# Side-chain swaps in a minibinder against PhnB

An arginine on a β-strand of the target, the putative glyoxalase superfamily protein PhnB from Pseudomonadota, brought a positive charge to a site shared by strands and helices. The binder was an 80-residue miniprotein. All structures and changes in binding described here were computed from models of the complex, and none was measured.

Target sequence: MKLAHVVVYLADVEQTLDFYQRAFALPIRMKHEIDGAVAYAELDMEGTTLGFASHWLGELNLGRQYQPVSTSGKPFGQTLVFVTDDVRASLARAIAAGAGIVAAPRTRPWGQTVACIRAIEGTLIELCSPVPGVTTHVAGMPDRFDPGLSASPEPHRPSMPTRAIRRA

Starting binder sequence: SKERRKEEKEELKEFLKYIYKLQGKGPMTAEEIKKEMKELIAIFAKYGIKVTVAPGGYDESGLNTLVWLAELQVKYLEQN

Computed backbone of the complex, before any changes:
Amino acid sequence: MKLAHVVVYLADVEQTLDFYQRAFALPIRMKHEIDGAVAYAELDMEGTTLGFASHWLGELNLGRQYQPVSTSGKPFGQTLVFVTDDVRASLARAIAAGAGIVAAPRTRPWGQTVACIRAIEGTLIELCSPVPGVTTHVAGMPDRFDPGLSASPEPHRPSMPTRAIRRA
Amino acid sequence: SKERRKEEKEELKEFLKYIYKLQGKGPMTAEEIKKEMKELIAIFAKYGIKVTVAPGGYDESGLNTLVWLAELQVKYLEQN
């Protein structure tokens, strides 16, 4: 068994795509348009496919029997964890694209640098460097260790390790 | 209208025929997957649905997504 797709049902697929493209330089893998409106799209990224679907498709597929992501109130009780070689640069681009900061970058005892944002549609995203000593599957790219951040301790963050080793 | 209902019945029949054809197929090569995806994209385009796929999206995962979207279109046509 493998996790093939994560699909986020949301109100504005095109706006969300624009955010992810500006924040993370992730190109579109597939886009499905009905009457000039984007009903479904997928990002071109390594590993599990991240897709976005309109609530119109959510009604058709699931009877809309889900709690939608939103920016009002508490975020949905999950995180998407993205691995990047430069957490600070990715964070800066995400904030410039409209994300809210949740936790400033800091280096965990096991050597990962982590930060947390809230995307414009309301999804929690953790940005993590690769775990030191783990071989990536991207040919010729070594694992990167970021030894130094001057960030304050994260408020209310669990002390547990971030699950962020991804095949590259 | 009677004309709109006739057009929707024809759309429904075409998607169902295509989906049934795929269910009868065994494992496919990469070239066969790409061919099937192009055929399904052309059916979507015939009925006013634009599908854009990056070159790296022509694989089994991309075909599965397009079939899923075609099945949802069938469900839409059957309900409305």

In the starting model, the binder's strand paired with the target's through backbone hydrogen bonds from Lys50 to target Glu33 and from Thr52 to target Lys31. The following loop continued the pairing, from Ala54 to target Arg29, and supplied Asp59 for a salt bridge with that arginine. The binder's third helix lay across target Met30, Tyr40, Trp56, Leu60 and Asn61, while Phe44 of its second helix rested on target His32.

Every swap was made in the binder, and each variant was compared with the incumbent, the best design up to that point.

## p.Gly57Ala

Engineered into the starting design, p.Gly57Ala was predicted to tighten binding. The loop glycine had only grazed target Arg29, whereas alanine packed against it. Elsewhere, binder Trp68 gained a hydrogen bond to target Asn61, and binder Ser61 lost its bond to Arg29. The added methyl group may have filled a small gap and restrained the loop. This variant became the incumbent.

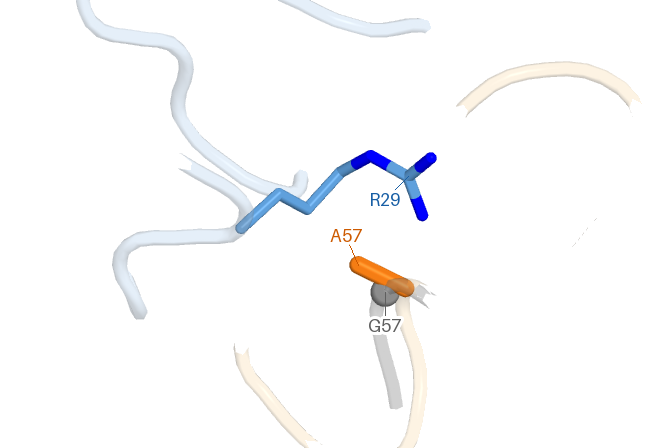
Close-up of p.Gly57Ala beside target Arg29, with the old side chain in gray, the new one in orange and target residues in blue. The close-ups each come from a single predicted structure, whose polar contacts are dashed; a bond that most other predictions lack is treated as absent in the text.

## p.Ala57Glu

In the model, p.Ala57Glu seemed to diminish affinity sharply. Glutamate kept the packing on target Arg29 and added a salt bridge to it, but also brought its negative charge close to target Asp44. Repulsion, the extra bulk or both probably outweighed the new ion pair. Alanine was retained.

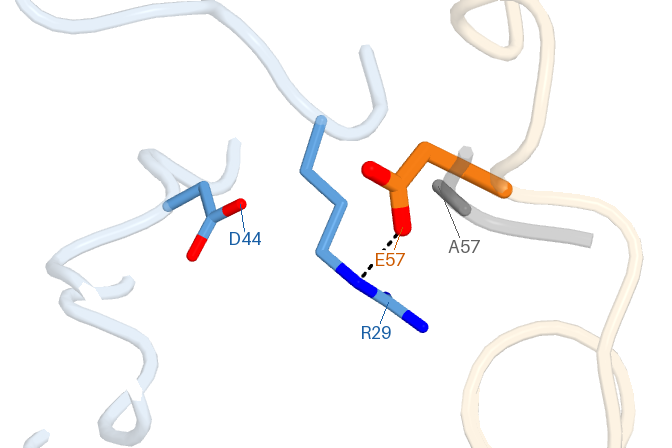
The p.Ala57Glu swap with target Arg29 and Asp44.

## p.Ile49Val

The p.Ile49Val swap made predicted binding no different. Valine, shorter by a carbon, packed on target His32 and Ile34 as isoleucine had. Either β-branched hydrophobic residue apparently suited this strand position, and the incumbent kept isoleucine.

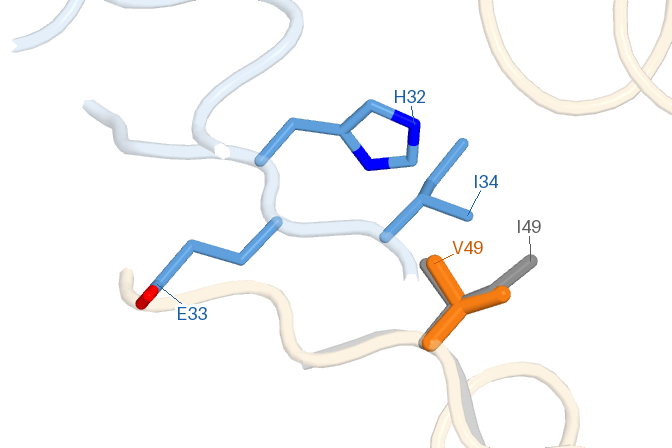
The p.Ile49Val swap with target His32, Glu33 and Ile34.

## p.Asp59Asn

Introduced into the incumbent, p.Asp59Asn loosened modelled binding. The salt bridge to target Arg29 disappeared, leaving the neutral amide in only marginal contact, and new packing of binder Thr65 on target Glu42 did not compensate. Because asparagine and aspartate are close in size, the loss pointed to a need for the charge itself. Aspartate stayed.

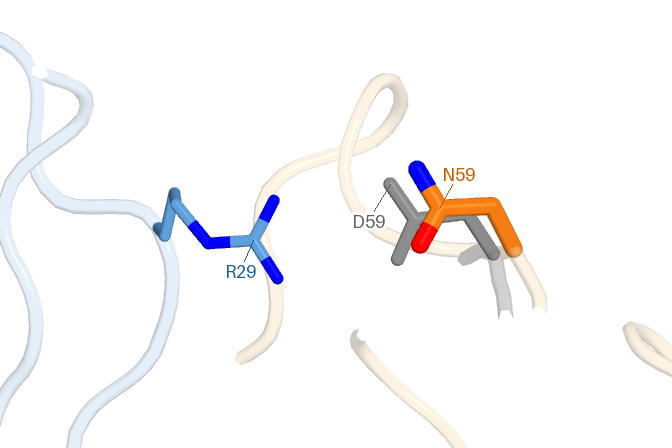
The p.Asp59Asn swap with target Arg29.

## p.Phe44Tyr

The p.Phe44Tyr swap appeared to leave computed affinity intact. Both rings packed on target His32, and the added hydroxyl found no hydrogen-bonding partner on the target. The swap was not carried forward.

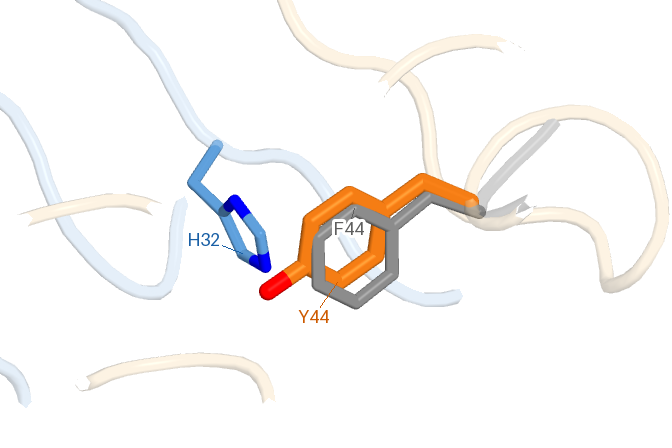
The p.Phe44Tyr swap with target His32.

## p.Lys75Gln

With p.Lys75Gln, predicted binding became weaker. Lysine, in the third helix, had packed on target Leu60 and donated a hydrogen bond to its backbone. The shorter glutamine lost the bond and scarcely reached the leucine, which may account for the decline in this incumbent. Lysine was kept.

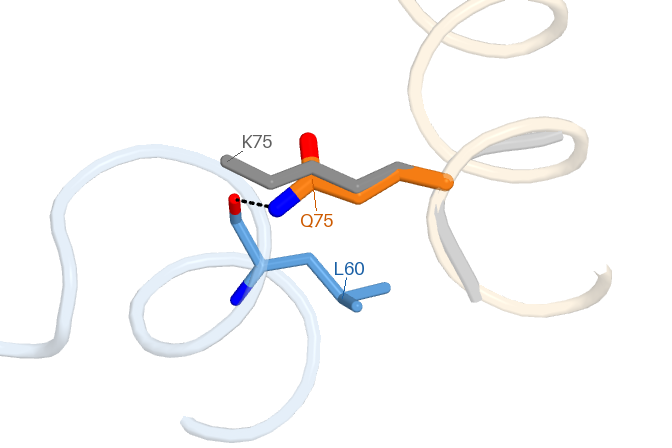
The p.Lys75Gln swap with target Leu60.

## p.Thr65Tyr

Built into the incumbent, p.Thr65Tyr was predicted to loosen binding greatly. Threonine had packed on target Met30 and Tyr40. Tyrosine kept those contacts, reached target Lys31 and Glu42, and hydrogen-bonded to both the backbone and the side chain of target His32.

Other binder residues gained contacts too: Thr52 with target Lys31, Ser61 with target Arg29 and Trp68 with target Leu57. However, binder Phe44 came off His32, and Trp68 lost its packing and hydrogen bond with target Asn61. The large ring seemed to have won its contacts by disturbing the surrounding fit, and threonine remained.

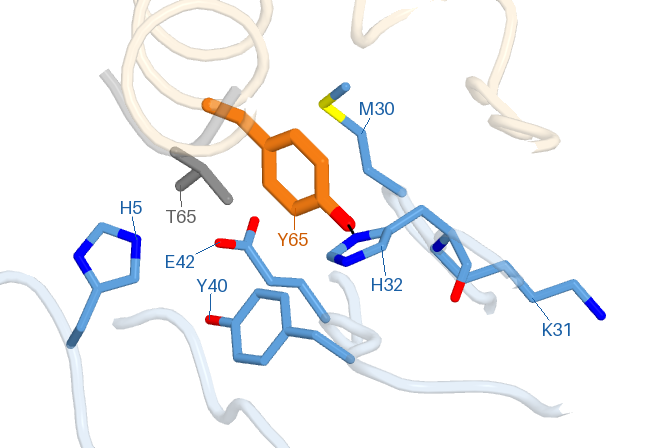
The p.Thr65Tyr swap with target His5, Met30, Lys31, His32, Tyr40 and Glu42.

## p.Val51Thr

The p.Val51Thr swap seemed to enhance modelled affinity. Valine, in the binder's strand, had simply packed on target His32. Threonine hydrogen-bonded to that histidine and packed on target Met30. Exchanging a methyl for a hydroxyl likely gave the imidazole a polar partner while preserving the β-branched shape that strands favor. This variant, which also carried Ala57, became the incumbent.

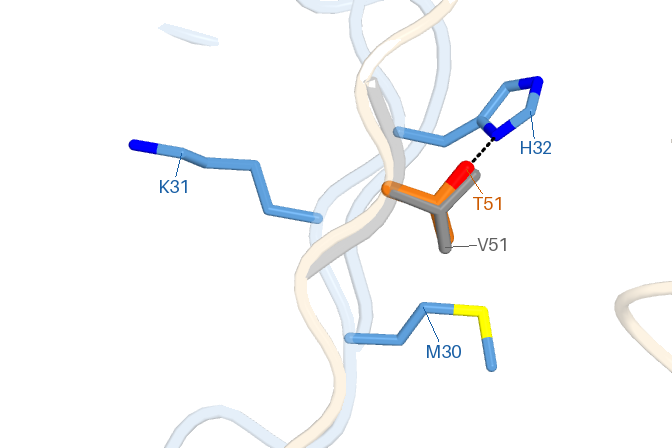
The p.Val51Thr swap with target Met30, Lys31 and His32.

## p.Ala57Leu

The p.Ala57Leu swap made computed binding much weaker. Leucine packed on target Arg29, as alanine had, and binder Thr65 gained a hydrogen bond to target Glu42, so the contacts alone did not explain the drop. Since an uncharged residue had now fared as poorly as glutamate, limited room was a plausible common cause. Alanine stayed.

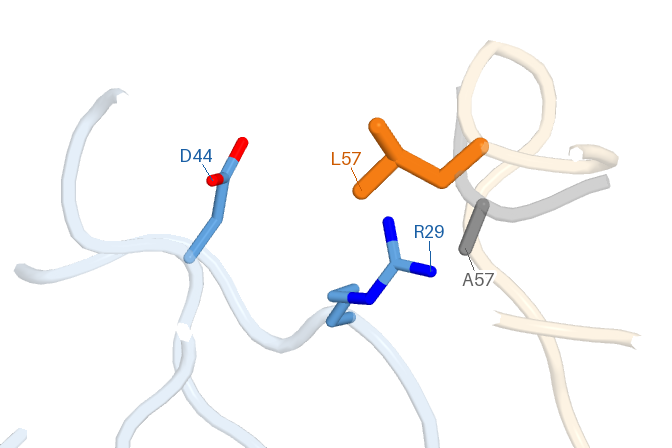
The p.Ala57Leu swap with target Arg29 and Asp44.

## p.Leu66Met

Placed in the incumbent, p.Leu66Met was predicted to preserve binding. Both side chains packed on target Met30, suggesting that this helix position accepted a medium-sized hydrophobic residue whether branched or not. Leucine was retained.

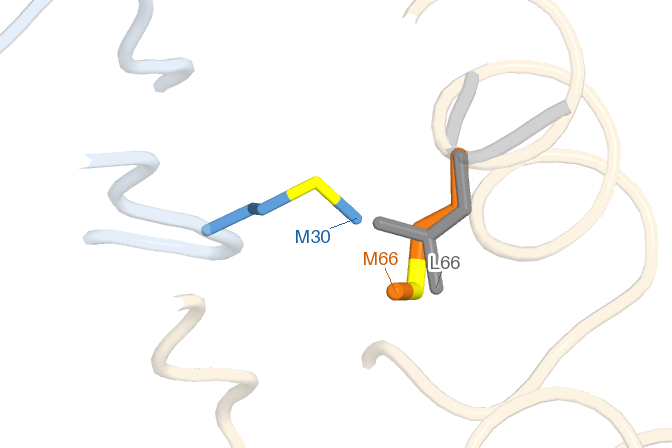
The p.Leu66Met swap with target Met30.

## p.Lys50Glu

The charge reversal p.Lys50Glu seemed to leave predicted affinity intact. Lysine's packing on target Glu33 gave way to a close approach of like charges, but the backbone hydrogen bond between the residues survived. This position probably contributed mainly through strand pairing. The incumbent kept lysine.

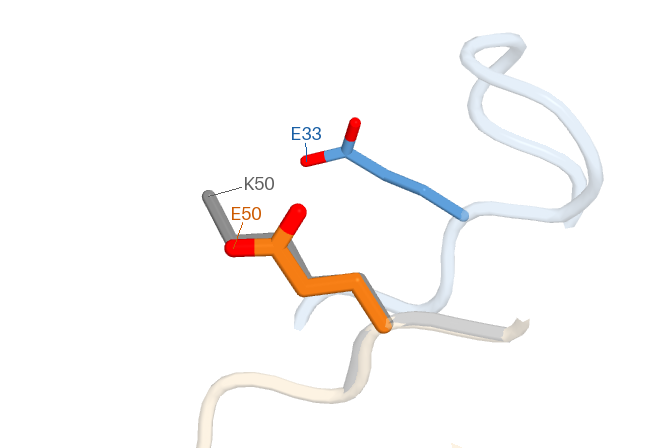
The p.Lys50Glu swap with target Glu33.

## p.Trp68Phe

The p.Trp68Phe swap made no appreciable difference to modelled binding. Tryptophan had packed on target Tyr40 and Asn61 and hydrogen-bonded to the latter. Phenylalanine, smaller and lacking the indole NH, kept only the packing on Asn61. The lost contacts were apparently dispensable, although tryptophan stayed in the design.

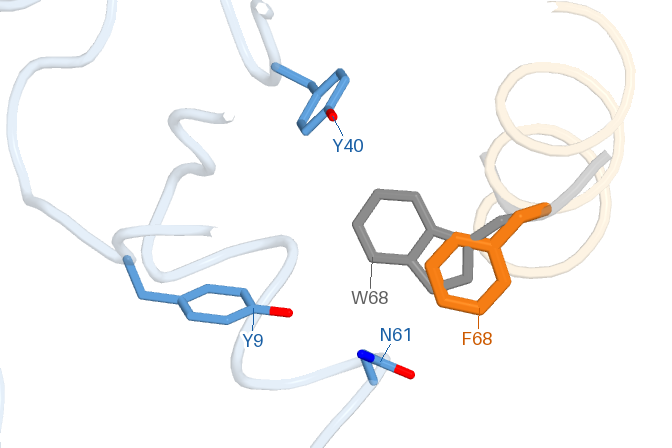
The p.Trp68Phe swap with target Tyr9, Tyr40 and Asn61.

## p.Ala57Ile

Engineered into the incumbent, p.Ala57Ile loosened predicted binding. Isoleucine extended the packing from target Arg29 to target Met30, yet the wider contact brought no benefit. The penalty was smaller than with glutamate or leucine, but again fitted a loop position with little space beyond a methyl group. Alanine was kept.

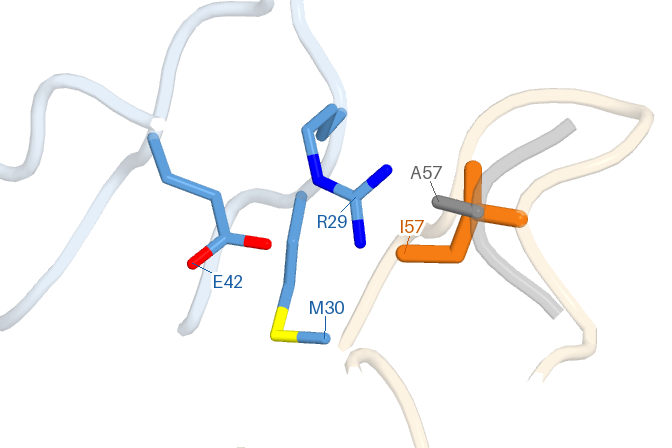
The p.Ala57Ile swap with target Arg29, Met30 and Glu42.

## p.Lys75Leu

In the calculations, p.Lys75Leu appeared to leave affinity intact. In this incumbent, lysine packed on target Leu60 without the backbone hydrogen bond seen earlier, and the new leucine made only glancing contact. Having no bond to lose might explain why this swap was tolerated when glutamine had not been. It was not adopted.

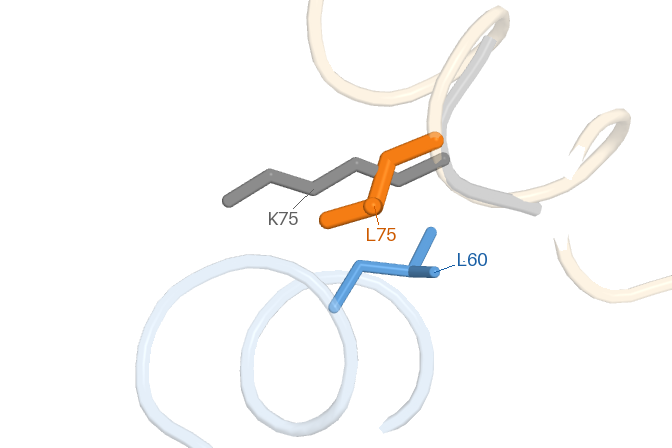
The p.Lys75Leu swap with target Leu60.

## p.Lys75Ile

With p.Lys75Ile, predicted binding was essentially no different. Isoleucine also gave up lysine's packing and merely brushed target Leu60. Glutamine had made similarly sparse contact, so packing could not explain the differing outcomes at this position; the change of incumbent or the polarity of the replacement may have mattered. Lysine remained.

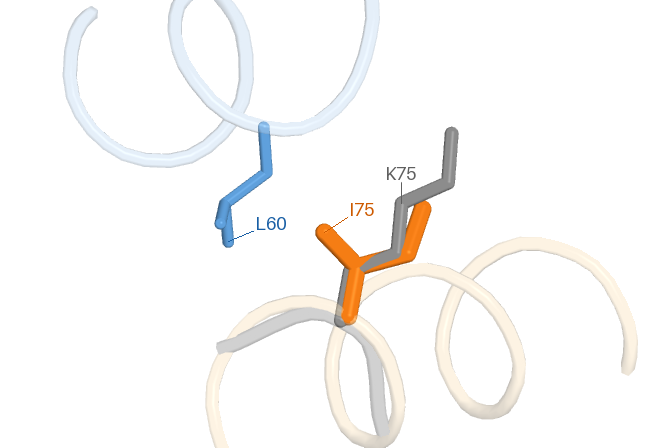
The p.Lys75Ile swap with target Leu60.

## p.Ser61Gly

Introduced into the incumbent, p.Ser61Gly preserved computed binding. By this stage the binder's serine was hydrogen-bonded to target His5. Glycine gave up that bond and only skimmed target Arg29. The hydroxyl, whose partner had varied between models, seemed to contribute little. The incumbent was unchanged.

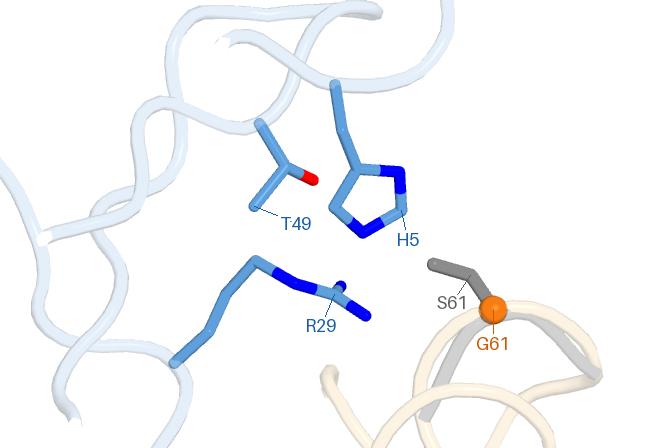
The p.Ser61Gly swap with target His5, Arg29 and Thr49.

## p.Phe44Tyr with Thr51 present

Repeated in the incumbent carrying Thr51, p.Phe44Tyr again seemed to leave modelled affinity intact. Tyrosine packed on target His32 as phenylalanine had, while binder Leu69 gained packing on target Leu57. Either aromatic ring apparently served, and phenylalanine was retained.

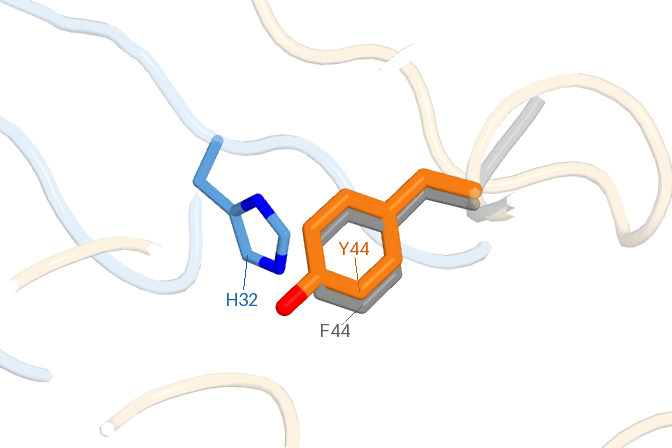
The p.Phe44Tyr swap in the Thr51 background, with target His32.

## p.Ala54Asn

The p.Ala54Asn swap made predicted binding neither stronger nor weaker. Asparagine kept the backbone hydrogen bond with target Arg29 but traded alanine's packing on that residue for a hydrogen bond to the backbone of target Ile28. The gain and loss may have cancelled, and the swap was not carried forward.

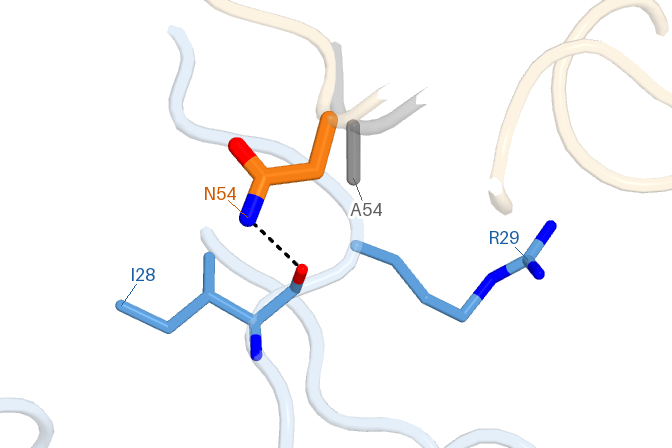
The p.Ala54Asn swap with target Ile28 and Arg29.

## The final design

The best design overall was p.Val51Thr/p.Gly57Ala. It was predicted to bind far better than the starting design, and its interface was modelled with confidence.

Final binder sequence: SKERRKEEKEELKEFLKYIYKLQGKGPMTAEEIKKEMKELIAIFAKYGIKTTVAPGAYDESGLNTLVWLAELQVKYLEQN

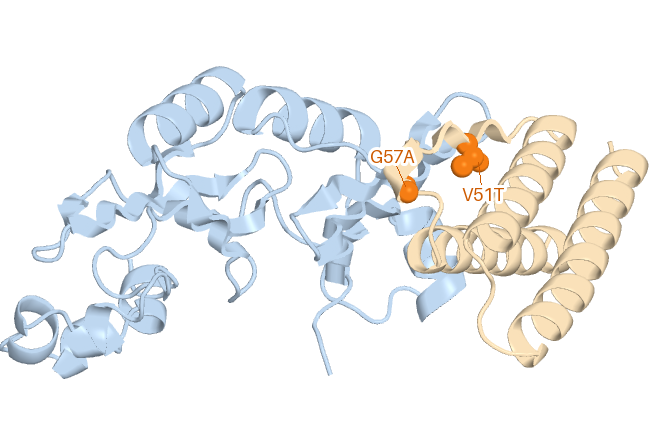
The whole final complex, with the target in pale blue, the binder in pale orange and the side chains that differ from the start as orange spheres.

## What the predictions favored for this target

The modelled interface rested on backbone pairing of binder residues 50, 52 and 54 with the target strand running from Arg29 to Glu33. Around target Arg29, the predictions favored a negative charge at binder position 59 and alanine at position 57, which outperformed both glycine and the larger residues tried. At target His32, they favored the small hydrogen-bonding threonine at binder position 51, flanked by an aromatic ring at 44 and a β-branched hydrophobic residue at 49.

Along the binder's third helix, threonine was preferred to tyrosine at 65, leucine or methionine served at 66, and tryptophan or phenylalanine at 68. Lysine at 75 could give way to leucine or isoleucine. Binder Val53, Leu69, Leu72 and Tyr76 supplied further packing, on target Met30, His32, Tyr40 and the helical patch around Trp56 and Leu60, but were never varied. Binder positions 50, 54 and 61 tolerated the swaps tried there.

The changes to avoid were bulk at binder positions 57 and 65, loss of the charge at 59 and, in the background tested, glutamine at 75. Larger side chains that added contacts could still lower predicted affinity, and both gains came from small changes that completed an existing fit.